# Substitutions in a minibinder against a Bdellovibrionota helix-turn-helix transcriptional regulator

The target was a helix-turn-helix transcriptional regulator from Bdellovibrionota, or possibly one domain of it.

Target sequence: MSKIKLQDILKVELKVRKLTLNSLAKECSIPPSVLHGWLHGTLPSAKNLHHVKTLSEHLEISIDKLLFGGRASEQQKLILFQSTFTDGKAQYKVTVEKIN

Starting binder sequence: DRLIVVLEQILRSVRRMSPEELRQVHRSLKRVARELRQEVVERMARGGDTEATVRLARQFRRLLREMDRSPVTRESLARIIRRAIRLVREMRRL

The two are predicted to dock like this:
Amino acid sequence: MSKIKLQDILKVELKVRKLTLNSLAKECSIPPSVLHGWLHGTLPSAKNLHHVKTLSEHLEISIDKLLFGGRASEQQKLILFQSTFTDGKAQYKVTVEKIN
Amino acid sequence: DRLIVVLEQILRSVRRMSPEELRQVHRSLKRVARELRQEVVERMARGGDTEATVRLARQFRRLLREMDRSPVTRESLARIIRRAIRLVREMRRL
Repeated sequence: MSKIKLQDILKVELKVRKLTLNSLAKECSIPPSVLHGWLHGTLPSAKNLHHVKTLSEHLEISIDKLLFGGRASEQQKLILFQSTFTDGKAQYKVTVEKIN
Repeated sequence: DRLIVVLEQILRSVRRMSPEELRQVHRSLKRVARELRQEVVERMARGGDTEATVRLARQFRRLLREMDRSPVTRESLARIIRRAIRLVREMRRL
């Protein structure tokens, strides 16, 4: 199973959002040269990690998925849904988890 | 298909929910929608980039934007849940 790279996620998100590289850079306040490097296979450096955090927040994708392709998170249980509600007769608590 | 069953149950109960219950379900549903969109994006990144996956990713994104823009009411939440169910069904066909 091949790992998903930051390059691959960027290509997909630009396509989904119908954005150019420059437009995404402007929305995120990330230098276009940094994004250009990532789009062409450059790995994030320690000096650019704050830009990875900004990208993660804007795209709403965890840093784990951006940097590691979600491999670490695939082994974790995620609580997708947790809510309490009433159907008029009883009170219910519902928890939905992603189990891998 | 436990998620669709849960969503349908929640949809049947929406009319009886308090404002706080509506907000709780709304927050939880946003988390679900985000995770599902990310799953579609990951499938696209792994080489599943088709017109269907692109459209589905955009539809999840549109749903999330609507959830951020709309007041949390019984009507809006019901509409959102019905759309989420349709998107989950489409996702299963991938």

All structures and outcomes described here were computed predictions, and none was measured in a laboratory.

## 1. E42F

With E42F, the binder was predicted to bind the target more tightly. Glu42, in the binder's second helix, had packed against target Ile4 and Lys65 and formed a salt bridge with the lysine. Phe42 gave up the salt bridge but kept the packing and extended it to target Ile9, Ile61 and Gly69. This largely nonpolar patch probably suited an aromatic ring better than a carboxylate. The variant became the incumbent, the best design so far.

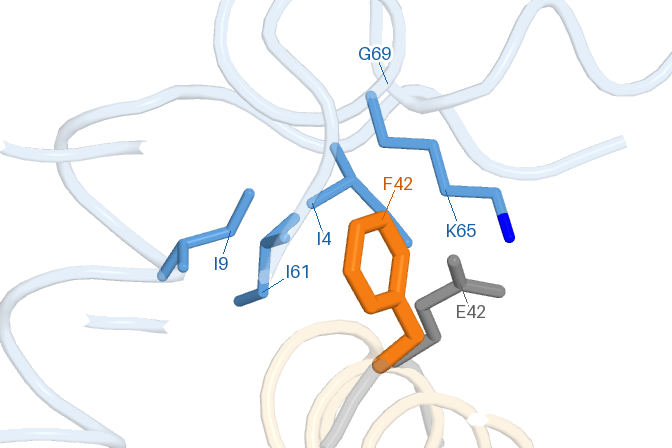
E42F beside target Ile4, Ile9, Ile61, Lys65 and Gly69, with the old side chain gray, the new one orange and target residues blue. Throughout, dashed lines are the polar contacts of just the one model drawn; the text counts only contacts that most of the models share.

## 2. A57G and R58K

Computed against the incumbent, A57G with R58K was negative for binding. In the binder's third helix, Arg58 had hydrogen-bonded to the backbone of target Lys15 and Val16, whereas Lys58 only packed on Val16. Gly57 nearly lost contact with that valine, and binder Val54 left Lys15. A new hydrogen bond from binder Gln24 to the backbone of target Thr84 evidently did not compensate. Either substitution could have been responsible, and neither was kept.

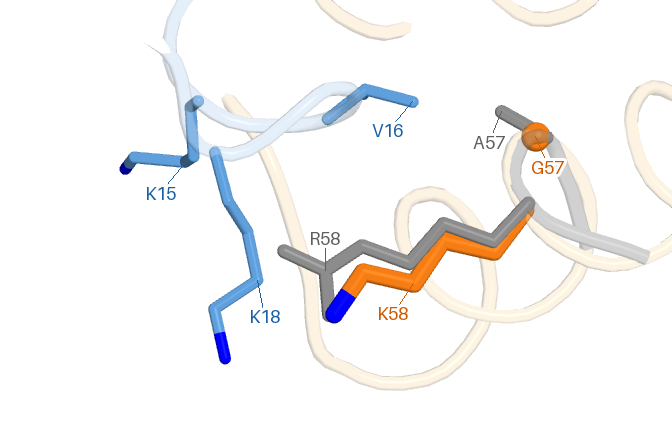
R58K and A57G near target Lys15, Val16 and Lys18.

## 3. E35H and R37Y

E35H and R37Y, both in the second helix, tightened the binder's predicted hold on the target. Arg37 had formed a salt bridge with target Glu13 and a hydrogen bond to the Leu59 backbone, but lay near the like-charged Arg17. Tyr37 hydrogen-bonded to Glu13 and packed on Glu13 and Val16, plausibly keeping a polar link without the repulsion. His35 only grazed target Lys65, losing the glutamate's salt bridges to Lys65 and Lys98 and its packing on Leu80. The pose shifted, and both substitutions were carried forward with their contributions unresolved.

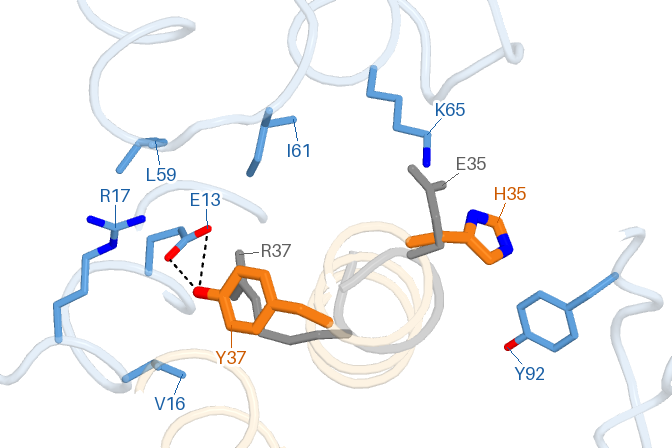
R37Y and E35H with target residues including Glu13, Val16, Arg17 and Lys65.

## 4. V41F

Against the target, the V41F variant was predicted to perform far worse than the incumbent. Val41, in the middle of the binder's second helix, had rested on target Val12. With phenylalanine there, no reliable binding pose emerged, which suggested that this snug site lacked room for a ring. Val41 was retained.

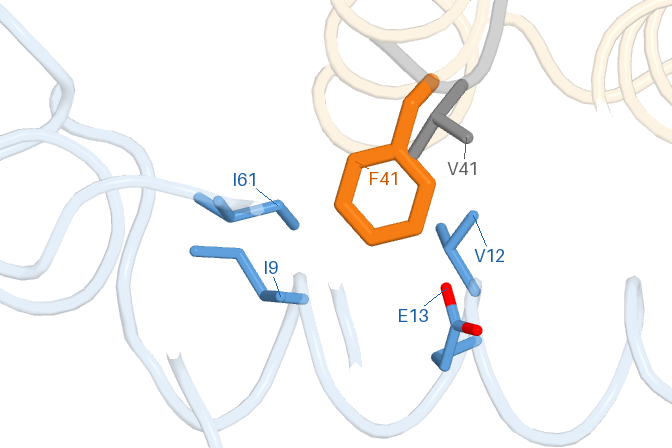
V41F beside target Ile9, Val12, Glu13 and Ile61.

## 5. L36E and V54Q

The predicted binding outcome for L36E with V54Q, relative to the incumbent, was a wash. In the binder's second helix, Glu36 lost the leucine's packing on target Phe85. In the third, Gln54 lay against target Lys15 as valine had. The Phe85 contact thus appeared dispensable, and position 54 seemed to tolerate a polar side chain. The incumbent stood.

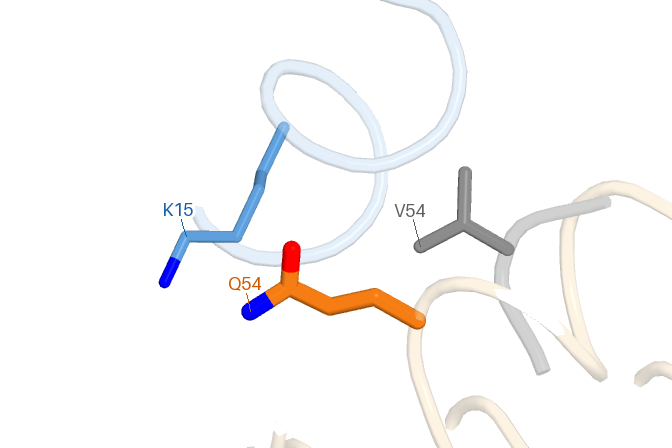
V54Q beside target Lys15.

## 6. E39P and A57V

The modelled outcome of E39P with A57V for engagement of the target was a large loss. Binder Glu39 had sat near the like-charged target Asp87, and binder Ala57 had packed on target Val16. The variant could not be placed with confidence. Proline may have disrupted the long second helix, or valine may have crowded Val16, and the pair was discarded without separating these explanations.

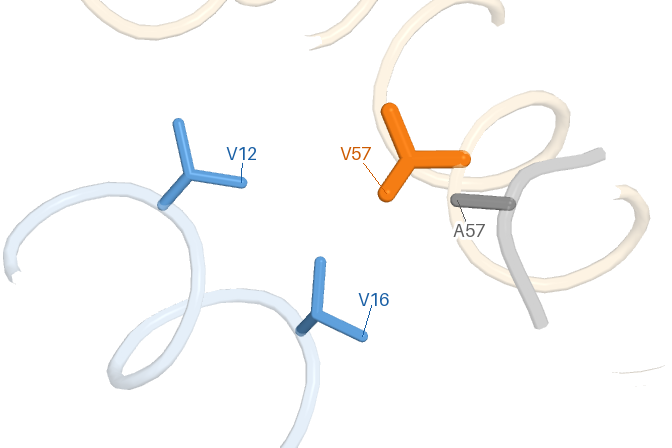
A57V near target Val12 and Val16.

## 7. S13H

With S13H, the binder was expected to bind much as the incumbent did. Ser13, in the binder's first helix, had made no persistent contact. His13 reached target Phe85 in a shifted pose, but this added packing brought no evident benefit, and it was not adopted.

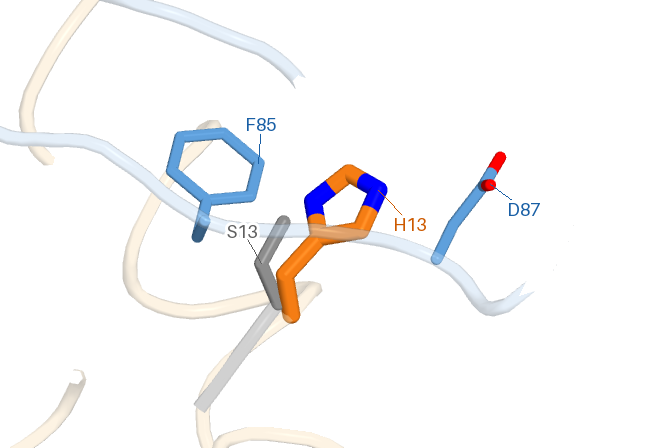
S13H near target Phe85 and Asp87, with the old binder laid onto the new pose.

## 8. R61Y

Computed against the incumbent, R61Y was flat for binding. Tyr61, in the binder's third helix, kept the arginine's packing on target Arg17 and removed the pairing of like charges. Elsewhere, binder Glu21 and Val25 gained packing on target Thr84 and Phe81, respectively, and binder His35 hydrogen-bonded to target Lys98. The contacts did not explain why these changes gave no gain. Arg61 stayed.

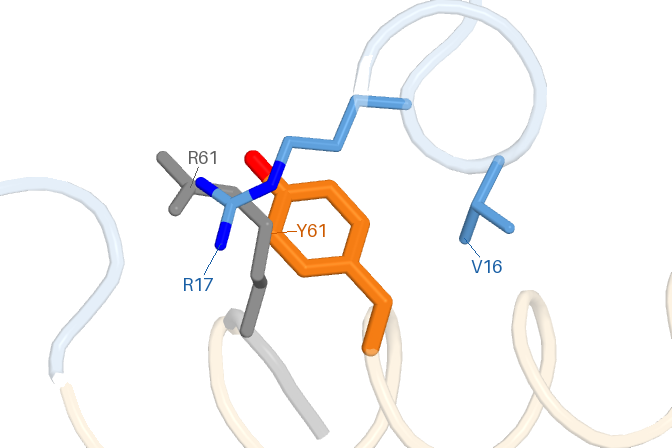
R61Y beside target Val16 and Arg17.

## 9. D49Q

D49Q left the binder's predicted hold neither tighter nor looser. Asp49, in the loop between the second and third helices, had formed a salt bridge with target Lys15. Gln49 preserved only the packing, while binder Glu21 gained contact with target Thr86. The salt bridge apparently contributed little, as is common for charge pairs exposed to water. The incumbent was unchanged.

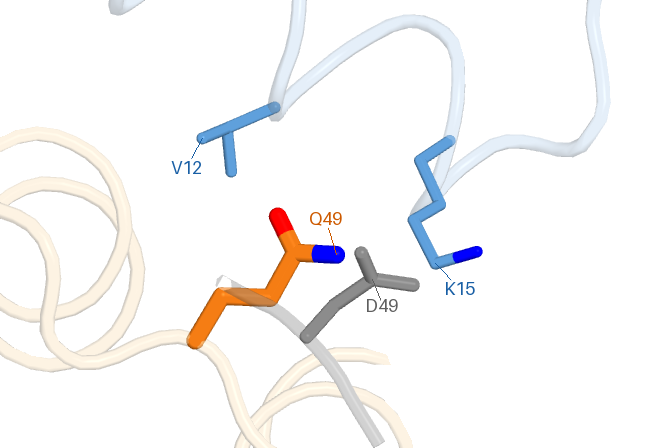
D49Q near target Val12 and Lys15.

## 10. I10Q, V25N and R34Q

The variant carrying I10Q, V25N and R34Q performed better than the incumbent in the prediction. In the binder's second helix, Asn25 packed on and hydrogen-bonded to Ser83 in a target strand, where valine had made no lasting contact. Gln10 packed on target Phe81 as isoleucine had, and Gln34, like the arginine, only brushed target Glu60. The pose shifted, and binder Leu7 also reached Phe81. The new hydrogen bond may have helped, but no substitution was tested alone. All three were carried forward.

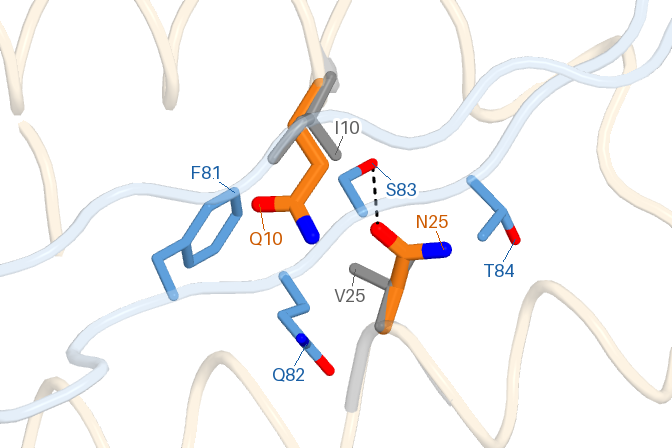
V25N and I10Q near target Phe81, Gln82, Ser83 and Thr84, with the old binder laid onto the new pose.

## 11. Y37S, Q38R and R61Q

For Y37S, Q38R and R61Q together, the predicted binding outcome was a large loss, with no dependable pose. Serine was probably too short to replace binder Tyr37 against target Glu13 and Val16. Binder Gln38 had packed on target Ile61 and hydrogen-bonded to Lys65 and the Glu60 backbone, so arginine there would bring positive charge near a lysine. R61Q altered the side chain facing target Arg17, a position that had tolerated tyrosine. Positions 37 and 38 were the likelier causes, and the variant was dropped.

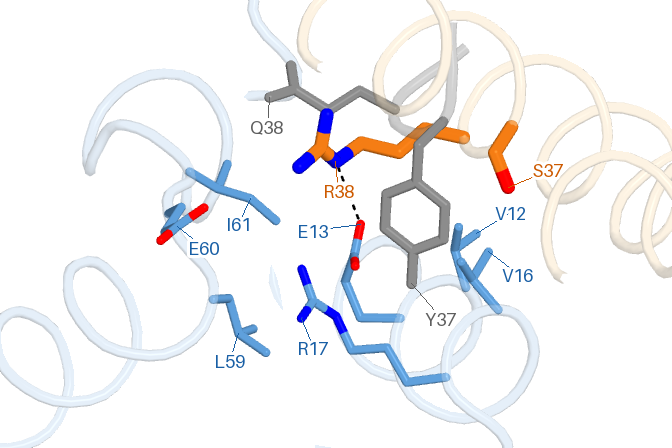
Q38R and Y37S with target residues including Glu13, Val16, Glu60 and Ile61.

## 12. R46K, D49R and R58K

R46K, D49R and R58K caused a large loss in modelled engagement of the target, and no credible pose was found. Binder Arg46 had packed on target Ile4, Asp49 had paired with target Lys15, and Arg58 had bonded to the backbone of Lys15 and Val16. Reversing the charge at position 49 may have repelled Lys15, and lysine at 58 had already failed to keep those backbone bonds in variant 2. None of the three was kept.

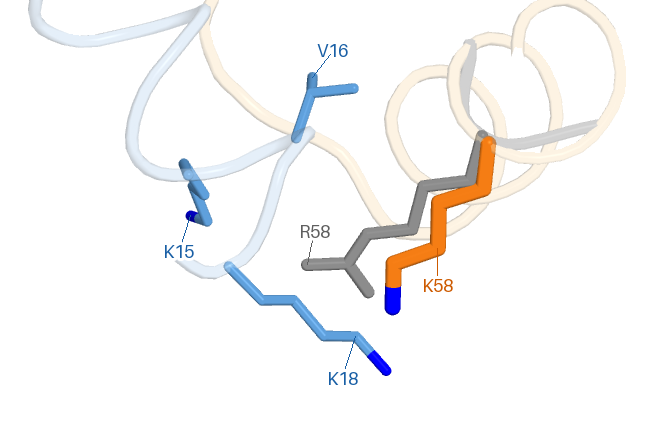
R58K near target Lys15, Val16 and Lys18, with the variant laid onto the earlier design's pose.

## 13. Q9P

With Q9P, the binder was predicted to bind more loosely. Neither glutamine nor proline at this first-helix position made steady contact with the target, but nearby binder Leu7 lost its packing on target Phe81. Proline cannot donate a backbone hydrogen bond and probably distorted the helix. Gln9 was retained.

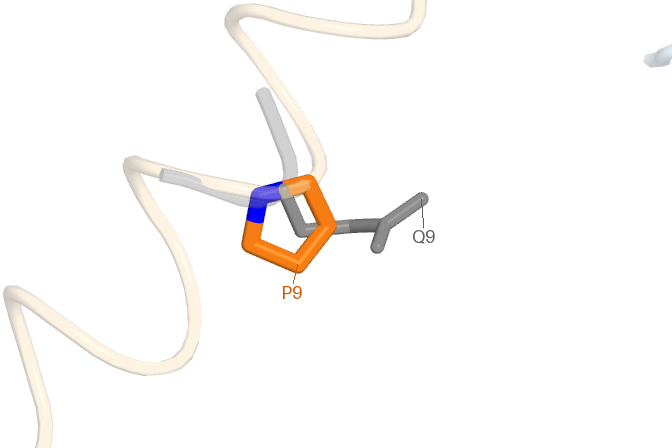
Q9P, with no target residue close enough to be drawn.

## 14. E21Q and Q24E

In the computed comparison with the incumbent, E21Q with Q24E was flat for binding. Both lay early in the binder's second helix. Glu21 had skimmed target Thr84, Phe85, Thr86 and Gln91, while Gln21 skimmed only Thr84. Glu24 preserved the glutamine's hydrogen bond to Thr84. Moving the charge along this edge appeared to matter little, and the pair was not adopted.

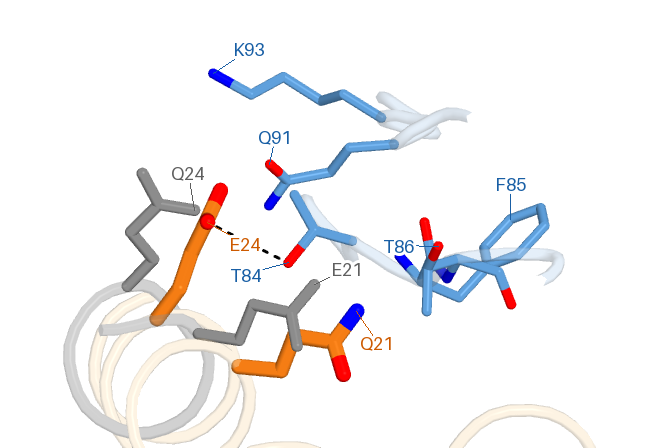
E21Q and Q24E near target Thr84, Phe85, Thr86, Gln91 and Lys93.

## 15. R61Y

R61Y, now made in the newer incumbent, neither tightened nor loosened the predicted hold. Binder Tyr61 again packed on target Arg17 without the like-charge pairing, and binder Met44 gained packing on target Val16. Together with variant 8, this suggested that repulsion at position 61 cost little. Arg61 remained.

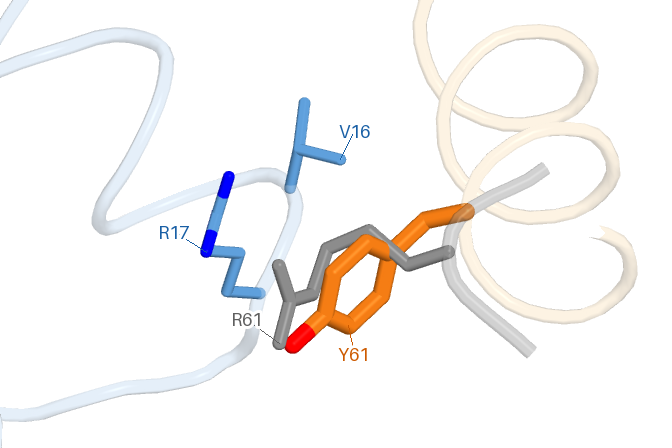
R61Y next to target Val16 and Arg17.

## 16. K30R and R46A

The K30R and R46A variant was predicted to perform better than the incumbent. In the binder's second helix, Arg30 formed a salt bridge with target Glu60, where lysine had made no consistent contact. Ala46 still packed on target Ile4, suggesting that the long arginine was unnecessary there. Binder Met44 and Arg61 gained packing on target Val16, while binder Leu7 left Phe81. The salt bridge was a plausible contributor, though it was not isolated. Both substitutions entered the incumbent.

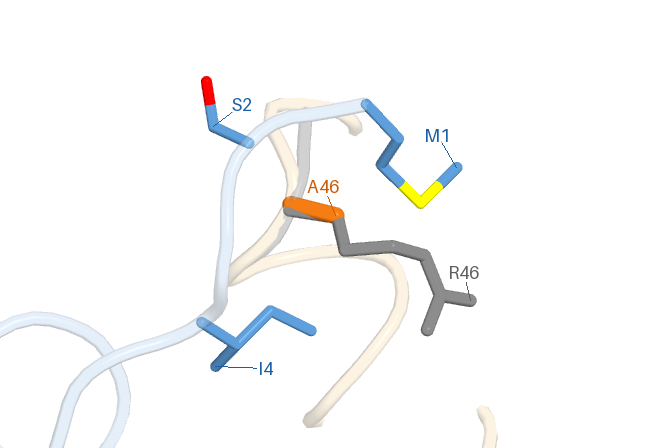
R46A beside target Met1, Ser2 and Ile4.

## 17. S13H, D49E and R58Q

Relative to the incumbent, the predicted binding outcome for S13H, D49E and R58Q was a loss. Binder His13 again reached target Phe85, and Glu49 preserved the salt bridge with target Lys15. Gln58 packed on Val16 but lost the arginine's backbone hydrogen bonds, and binder Val54 left Lys15. New contacts from binder Gln10 to target Ser83 and from binder Ala45 to target Ile9 did not offset this. Since S13H had been neutral earlier and D49E was conservative, R58Q was the likeliest cause. The variant was set aside.

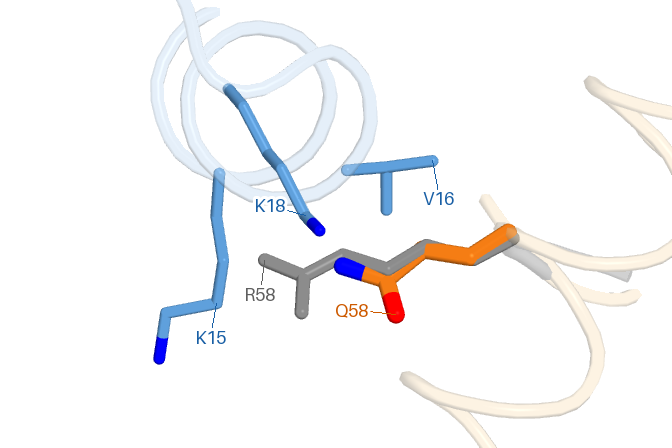
R58Q near target Lys15, Val16 and Lys18.

## 18. Q9P and Q24E

The outcome of Q9P with Q24E for modelled engagement was a loss. Binder position 9 stayed clear of the target, and Glu24 only grazed target Gln82 and Thr84, where Gln24 had no steady contact in this incumbent. Given variants 13 and 14, proline in the first helix was the more probable cause. Neither substitution was kept.

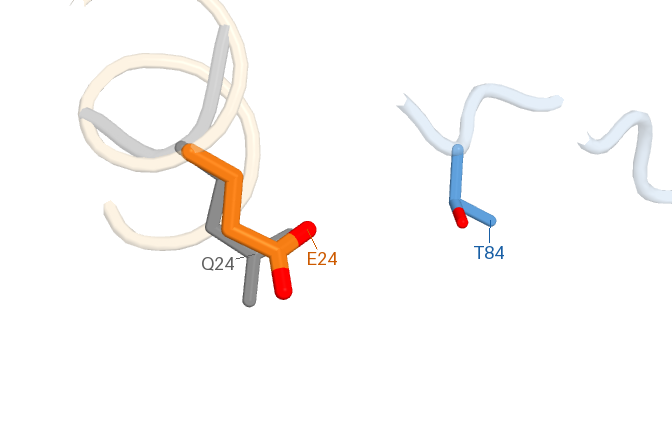
Q24E near target Thr84.

## 19. L29W

With L29W, the binder was predicted to bind about as well as the incumbent. Leu29, in the binder's second helix, had made no stable contact, whereas Trp29 packed on target Phe81. As with His13, added packing on a target phenylalanine brought no clear benefit. Leu29 was retained.

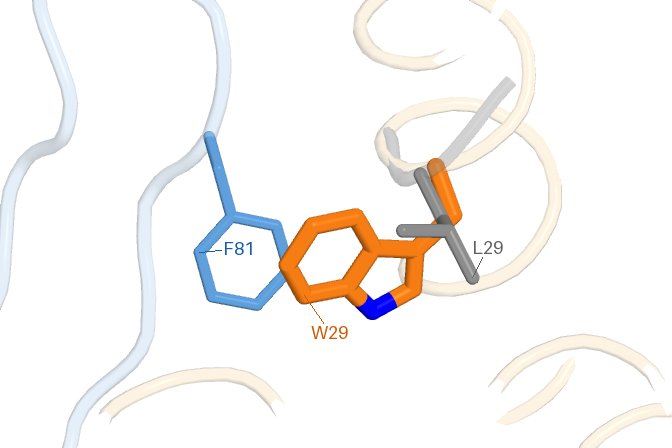
L29W beside target Phe81.

## Final design and what the predictions favored

The best design overall was variant 16, carrying I10Q, V25N, K30R, R34Q, E35H, R37Y, E42F and R46A. It had a confidently modelled interface and was predicted to bind far better than the starting design.

Final binder sequence: DRLIVVLEQQLRSVRRMSPEELRQNHRSLRRVAQHLYQEVVFRMAAGGDTEATVRLARQFRRLLREMDRSPVTRESLARIIRRAIRLVREMRRL

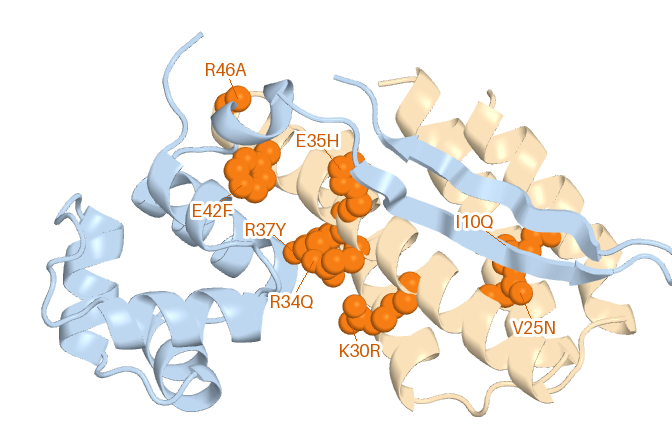
The final complex, with the target pale blue, the binder pale orange and side chains that differ from the start shown as orange spheres.

The predictions favored an interface carried by the binder's second helix and supported by its third. Position 42 favored an aromatic ring against target Ile4, Ile9 and Ile61, the only gain traced to a single substitution. Beside it, position 41 suited a compact nonpolar side chain on target Val12. Evidence from combined substitutions supported Tyr37 against target Glu13 and Val16, Gln38 bonding to Lys65 and the Glu60 backbone, and Arg30 pairing with Glu60. It also supported a small Ala57 on Val16 and Arg58 bonding to the backbone of Lys15 and Val16. Binder positions 13, 29, 54 and 61 tolerated the alternatives tried, and neither Gln10 nor Asn25 held a steady contact in the final model.

The predictions argued against a bulky ring at position 41 and proline within the binder's helices. Less directly, they argued against replacing Arg58 and against placing new positive charge at positions 38 or 49, beside the target's lysines.